User: What surface of the archaeal transcription factor Pcc1 does this minibinder cover?

Target sequence: MITCTLEISENVGELYKVFLSEKLQSDRASCRMTKGRTLKFEIEAKDPVSMRAFTNSILRIIETHEKISRVK

Starting binder: VRKVISVRFKKSASPNGSSDVVHVTITVKYIRGDRPSFLRLSFSVDSDDAAELLEELLDLAFRYVRRLGAEILELEIEIEN

This is the structural model for those sequences.
């Protein structure tokens, strides 16, 4: 089992709300999200490929939200 | 425009044989418009898997920042054994 912490410094409050409505668990990986001065995802995955895939999913959701927010 | 890349190695003073675990921290500092920000990834992994996971997660971090249209200001990689 591999662990990784992803930490984001932008739009912490907004992204926290986005991820409260998301379901980010799978057979191969899971995470715990913590809000503070930054938004942290503590990720557990079976292997490096699963870690990459799960981390990518988080980053893609953030990217999509950031692009939608900028359209205002 | 100047980008800073730094890699630091720090060896833990551990007398036992449990030093096969590597702690890696990737920090990408970037700027979007006039707002500096960062993305940080840190992990602990068996040394046999460290290179593969570092490569995978570093690729993701660069792709993410580039897809945001941001400029990378600094890349820091810290490896501790």

Model: It covers an exposed strand edge and the neighboring helix face. The binder's third strand pairs with the target strand around Thr5, Glu7 and Ser9, while its first helix lies along the target helix from Pro48 to Glu66. Every structure and change in binding here comes from computation, not measurement.

User: How does a candidate with L57W, L60R and R63Y fare?

Model: It is far inferior by the score, so the start remains the working design. On the binder helix, Leu57 touches target Thr55, whereas Trp57 meets Met51. Binder Leu60 rests against target Arg52, Thr55 and Asn56; arginine gives that up and puts a positive charge beside Arg52, a plausible penalty. Binder Tyr63 removes a similar repulsion but finds no lasting partner, and binder Asp59 loses its salt bridge to Arg52.

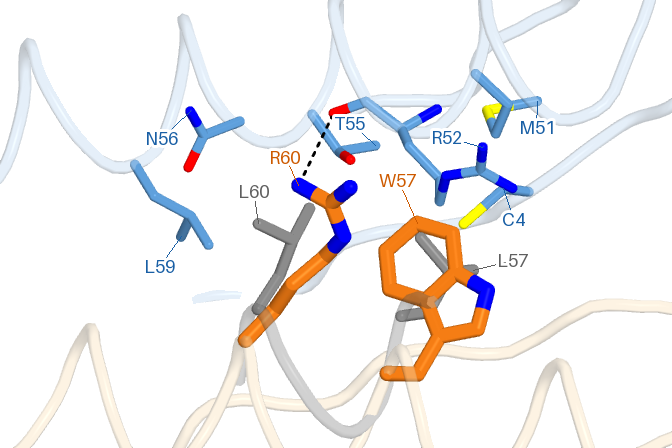
L60R and L57W near target Met51, Arg52, Thr55 and Asn56, with old side chains gray, new ones orange and target residues blue. Dashes in these pictures mark polar contacts in a single prediction; a bond that most other predictions lack is treated as absent in the text.

User: What about R32H, L41R and E56Q?

Model: The calculation strongly disfavors them. In the working design, Arg32 forms salt bridges with target Glu10 and Glu66, Leu41 touches target Leu6, and Glu56 pairs with target Arg52. The candidate cannot be placed reliably, so its contacts are unknown. Removing paired charges while adding one at a hydrophobic site may be responsible.

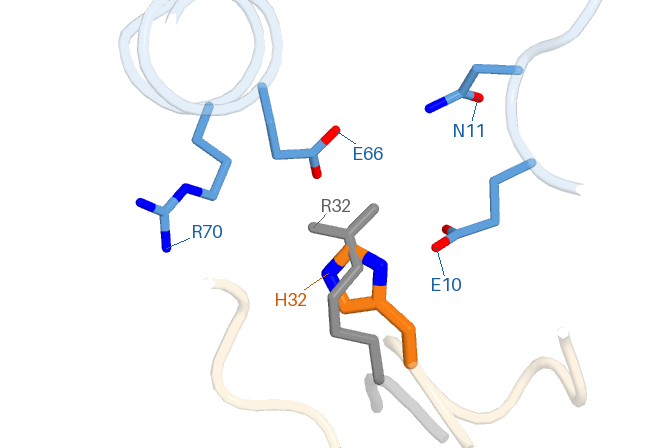
R32H with target Glu10, Glu66 and Arg70.

User: And V4I, S37A and Y64H?

Model: This candidate is superior by the score and becomes the working design. On the binder helix, His64 keeps the tyrosine's contacts with target Leu59 and Ile62, and also touches and hydrogen-bonds to Glu63. A smaller polar ring may suit this border between hydrophobic and acidic surface. In the binder's sheet, Ala37 touches target Glu10 as serine does, position 4 stays off the interface, and Leu41 now reaches target Cys4. No mutation can be credited alone.

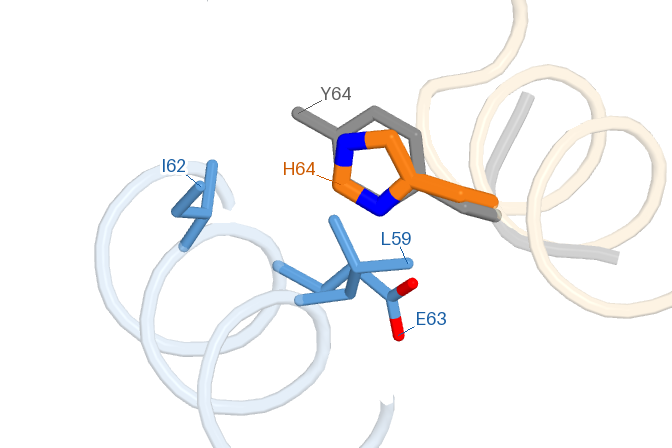
Y64H beside target Leu59, Ile62 and Glu63.

User: What do G33R and L39I do?

Model: They leave the score about level and are not kept. On the pairing strand, binder Leu39 touches target Leu6, and the branched isoleucine also reaches Ile8 and Leu59. Binder Arg33 brings a previously uninvolved loop position near the like charge of target Arg70. These effects may cancel, or both may be small.

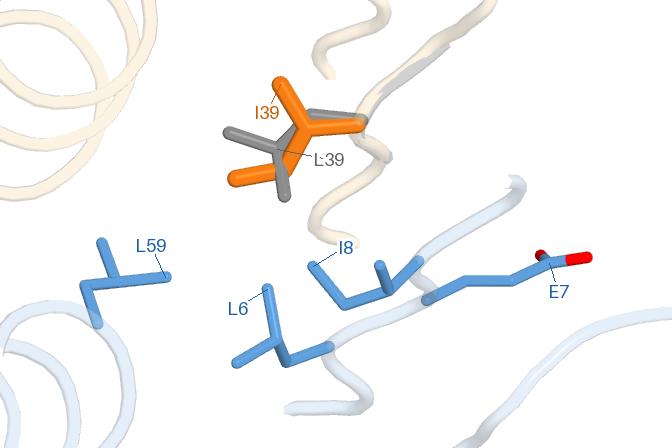
L39I among target Leu6, Ile8 and Leu59.

User: How about L41I with S47K?

Model: The calculation has no real preference, so the working design stands. Binder Ile41 keeps the leucine's contact with target Leu6 but loses Cys4, while binder Arg32 settles against target Glu10. Neither serine nor lysine at binder helix position 47 engages the target.

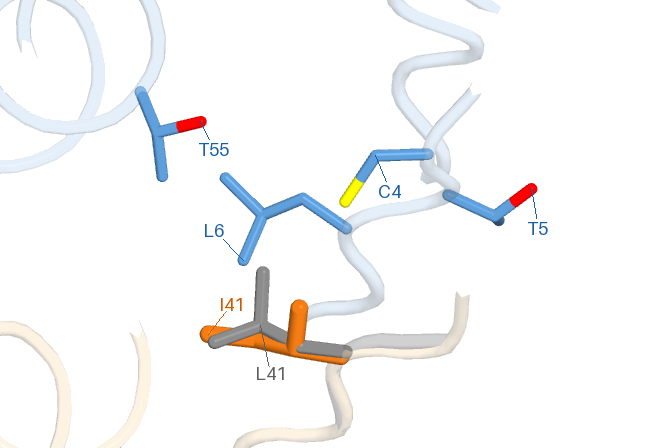
L41I near target Cys4 and Leu6.

User: And L41I with S42A?

Model: It is a tie by the score, and neither is kept. Binder Ile41 again holds target Leu6 without Cys4. Binder position 42 hydrogen-bonds to target Thr5 through the backbone, which alanine can do as readily as serine.

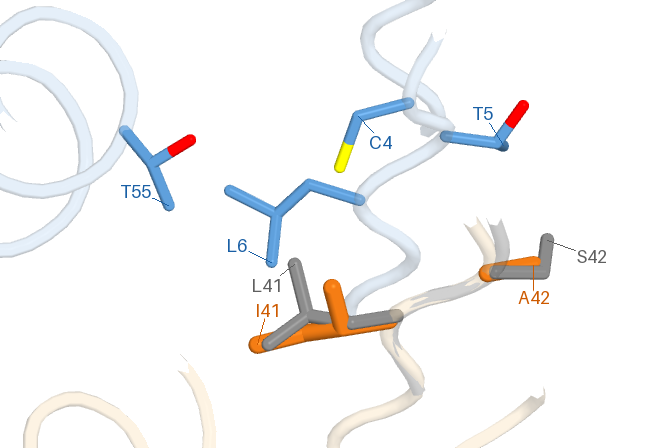
L41I and S42A opposite target Cys4, Thr5 and Leu6.

User: What comes of P36R, L39I and S42A?

Model: They are neither favored nor disfavored, and the working design stays. Along the binder's third strand, Ile39 adds target Ile8 and Leu59, Ala42 preserves the backbone bond to target Thr5, and position 36 remains out of contact. Binder Glu56 gains a backbone hydrogen bond with target Arg52, yet the richer interface brings no predicted advantage.

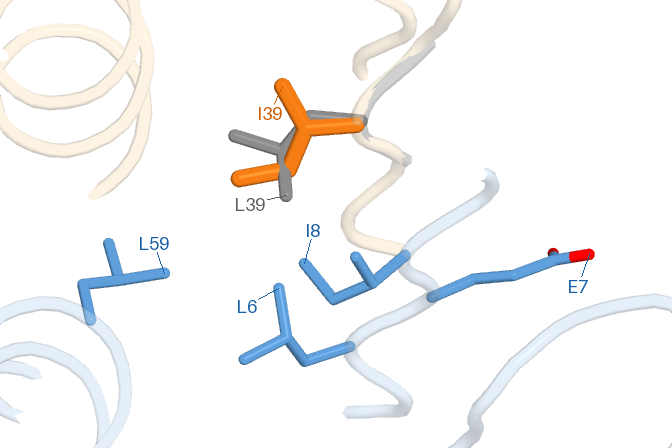
L39I with target Leu6, Glu7, Ile8 and Leu59.

User: What about L39M, L60K and L68W?

Model: This candidate is heavily disfavored by the calculation. Binder Met39 adds target Leu59 to Leu6, and binder Trp68 spreads from target Glu66 onto Ile62 and Glu63. However, binder Lys60 retains only target Asn56, losing Arg52 and Thr55, and the salt bridge from binder Asp59 to Arg52 disappears. The resemblance to L60R suggests that positive charge fits poorly here, though neither mutation appears alone.

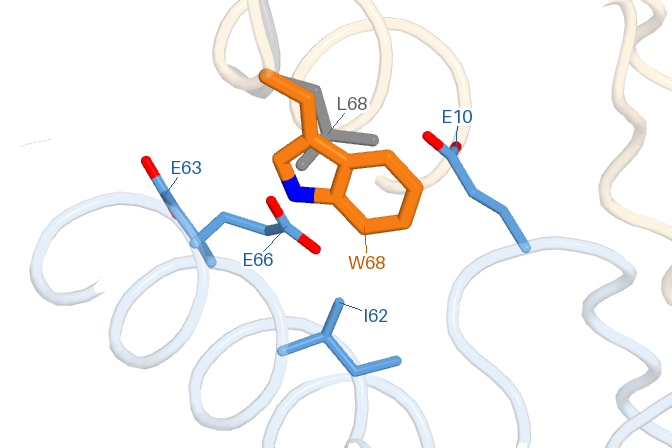
L68W near target Ile62, Glu63 and Glu66.

User: How do G33R, L39I and N81E compare?

Model: They score about the same as the working design and are set aside. Binder Ile39 again extends to target Ile8 and Leu59. Binder Arg33 only grazes target Glu66, and the binder's terminal position 81 has no steady partner as either residue.

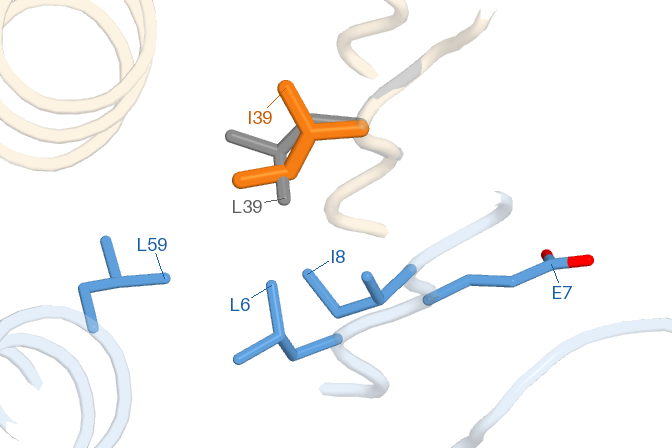
L39I facing target Leu6, Ile8 and Leu59.

User: And L39I, L41T and L53Y?

Model: By the score, that is far inferior. Binder Thr41 trades leucine's packing against target Cys4 and Leu6 for a hydrogen bond to the Thr5 backbone. On the binder helix, Tyr53 keeps target Pro48 but loses Met51, while binder Ile39 reaches only target Leu6. Binder Val45 and Leu57 also release target Ile2 and Thr55, and binder Glu56 loses its salt bridge. The new polar bond probably cannot repay so much lost packing.

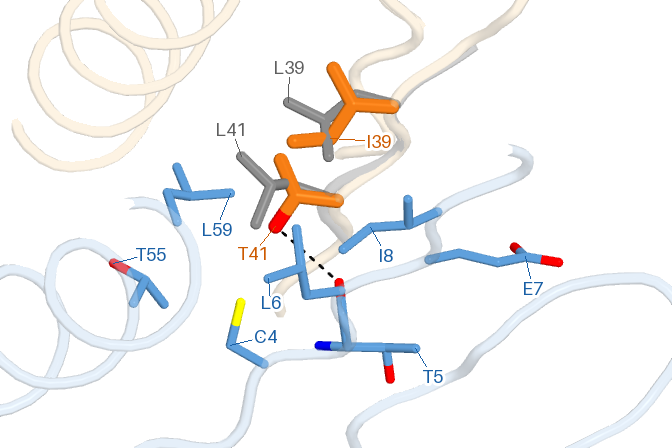
L41T and L39I along target Cys4, Thr5, Leu6 and Ile8.

User: What happens with K3V and S42A?

Model: The calculation favors them, and both enter the working design. Binder position 3, on the first strand, is off the interface before and after, and Ala42 keeps the backbone bond to target Thr5. Elsewhere, binder Arg32 leans on target Glu10 and binder Glu56 gains a backbone hydrogen bond with target Arg52. Each gain also occurs in tied candidates, so the contacts do not explain the result. Valine's preference for strands may contribute.

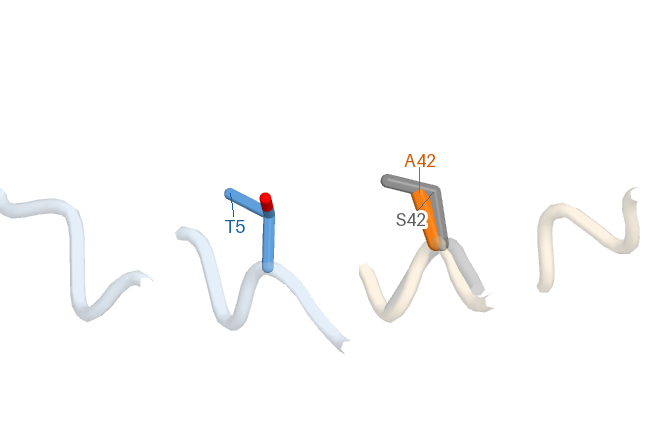
S42A opposite target Thr5.

User: What about K10R, V65I and L73K?

Model: They are inferior by the score and are dropped. These binder positions lie in a loop, the helix and the fourth strand, and none holds the target before or after. Binder Arg63 is no longer near the like charge of target Arg52, which hardly explains a decline. The cause may lie within the binder's fold.

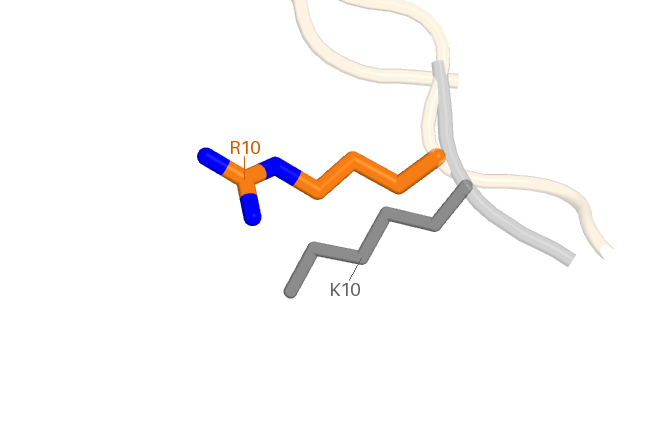
K10R, with no target residue near enough to draw.

User: And A13E with G33R?

Model: The score is essentially unchanged, so neither is carried forward. Both are binder loop positions without target contacts in the working design. Glu13 stays that way, while Arg33 approaches the positive target Arg70, and binder Arg32 stops resting against target Glu10.

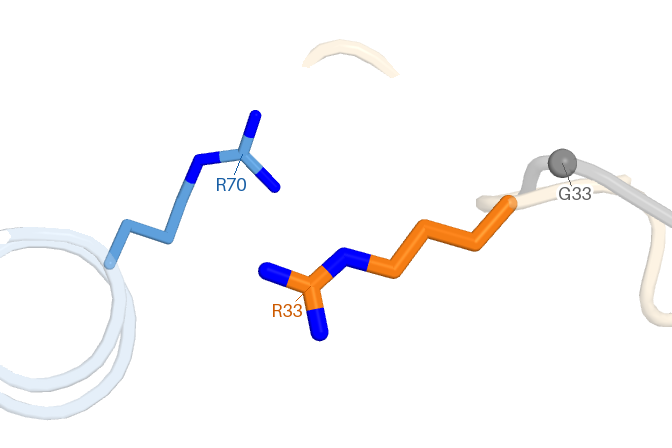
G33R near target Arg70.

User: How do L39V, A42M and R63Y fare?

Model: They are disfavored by the calculation. The shorter binder Val39 touches target Ile8 instead of Leu6, and binder Met42 adds packing against target Thr5 to its backbone bond. Binder Tyr63 removes the like charge near target Arg52, but Arg52 loses its salt bridge with binder Asp59 and its backbone bond with binder Glu56. Those losses may outweigh the relief.

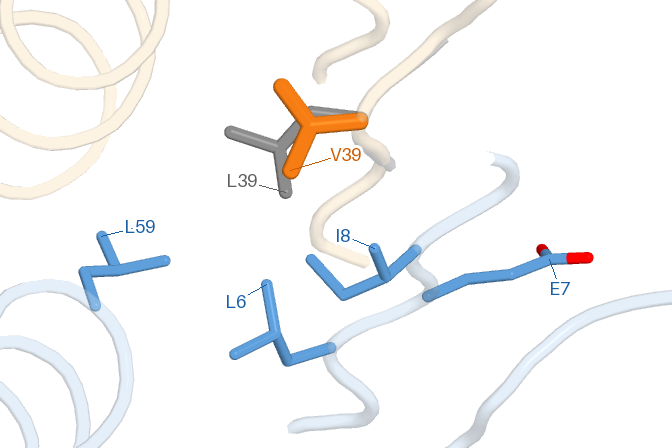
L39V near target Leu6 and Ile8.

User: What if L39I and L41I come together?

Model: The pair is inferior by the score. Binder Ile39 gains target Ile8 and Leu59, binder Ile41 loses target Cys4, and binder Glu56 loses its backbone bond with target Arg52. Each mutation appears in tied candidates, so perhaps neighboring isoleucines, both branched close to the backbone, fit less well together.

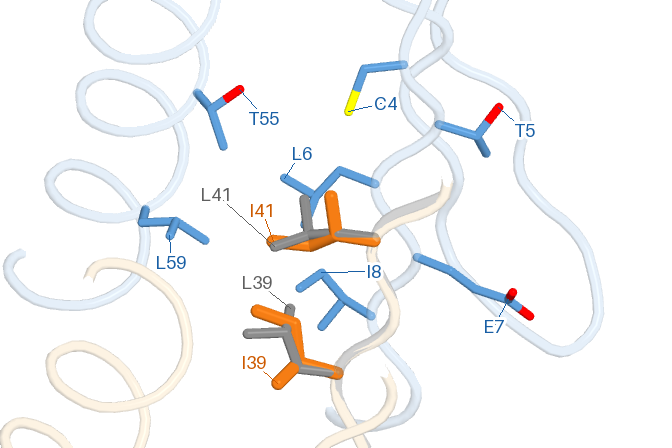
L39I and L41I against target Cys4, Leu6, Ile8 and Leu59.

User: And G33R with L39I on the present working design?

Model: The calculation rates it about even, and nothing is adopted. Binder Ile39 adds its usual contacts with target Ile8 and Leu59. Binder Arg33 now forms a salt bridge with target Glu66, but both it and binder Arg32 sit near target Arg70, so repulsion may offset the attraction.

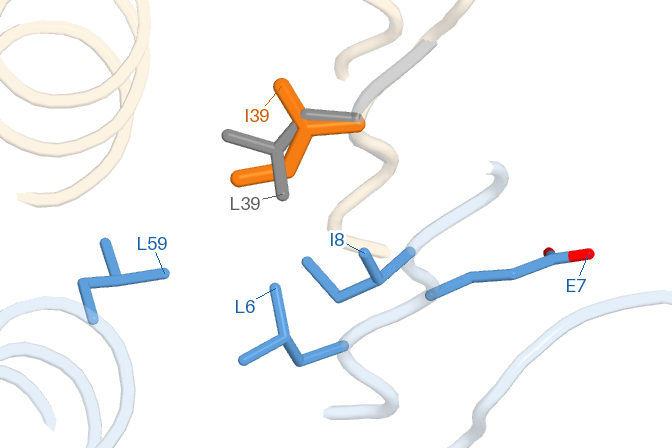
L39I beside target Leu6, Ile8 and Leu59.

User: What about L39Y and L41Y?

Model: The calculation disfavors this candidate. Binder Tyr39 leaves target Leu6 for Ile8, Leu59 and Ile62, while binder Tyr41 keeps target Leu6 and exchanges Cys4 for Thr55 and Leu59. The backbone bond between binder Ser44 and target Thr3 is lost, suggesting that the bulky rings reach the target helix at the expense of strand pairing.

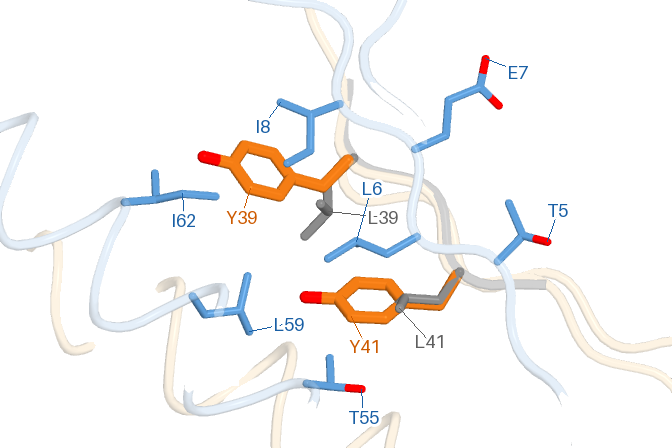
L41Y and L39Y among target Leu6, Ile8, Thr55, Leu59 and Ile62.

User: And I72A with L73K?

Model: It is markedly inferior by the score, a large drop. Neither position on the binder's fourth strand contacts the target before or after, yet the interface shifts. Binder Ser44 and Glu56 lose their backbone bonds and Val45 leaves target Ile2, while binder Leu53 and Leu60 pick up target Ile2 and Leu59. Removing hydrophobic bulk may disturb the supporting fold.

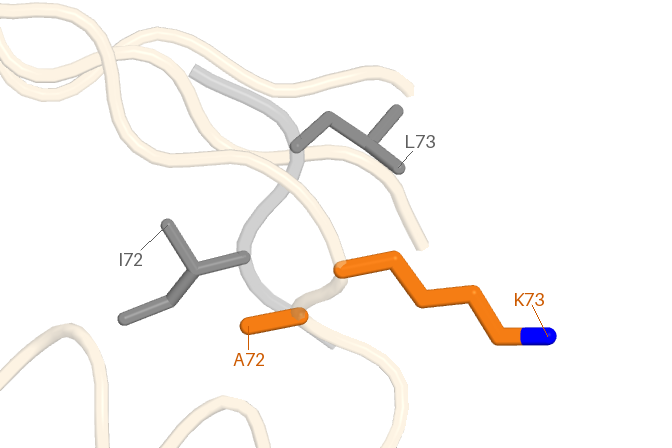
I72A and L73K, with the old binder overlaid on the new pose and no target residue near enough to draw.

User: Which design comes out best overall?

Model: The working design carrying K3V, V4I, S37A, S42A and Y64H. It is far superior to the start by the score, and its interface is predicted with confidence.

Final sequence: VRVIISVRFKKSASPNGSSDVVHVTITVKYIRGDRPAFLRLAFSVDSDDAAELLEELLDLAFRHVRRLGAEILELEIEIEN

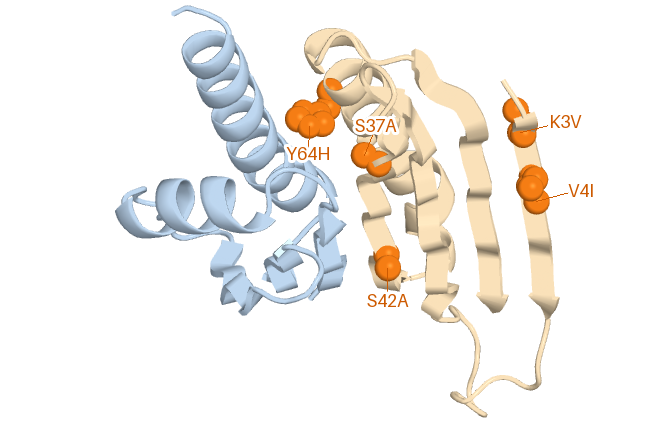
The final complex, with the target pale blue, the binder pale orange and side chains that differ from the start as orange spheres.

User: What does this target want from a binder?

Model: The predictions favor a strand paired through the backbone, with binder Phe38, Arg40, Ala42 and Ser44 opposite target Ser9, Glu7, Thr5 and Thr3. Hydrophobic binder Leu39, Leu41, Phe43 and Val45 cover target Leu6, Cys4 and Ile2. Isoleucine appears tolerated at binder position 39 or 41, but is disfavored at both together, as is tyrosine.

On the binder helix, they favor leucines at 53, 57 and 60 against the target stretch from Pro48 to Asn56, acidic Glu56 and Asp59 beside target Arg52, and His64 between target Leu59, Ile62 and Glu63. Binder Arg32, Arg40 and Arg67 complement the target's glutamates.

The calculations argue against positive charge at binder position 60, polar or charged residues at 41, and loss of hydrophobic side chains at 72 and 73, although each warning is inferred from combined mutations. Extra contacts alone do not ensure better predicted binding, especially when strand pairing or the salt bridges to target Arg52 give way.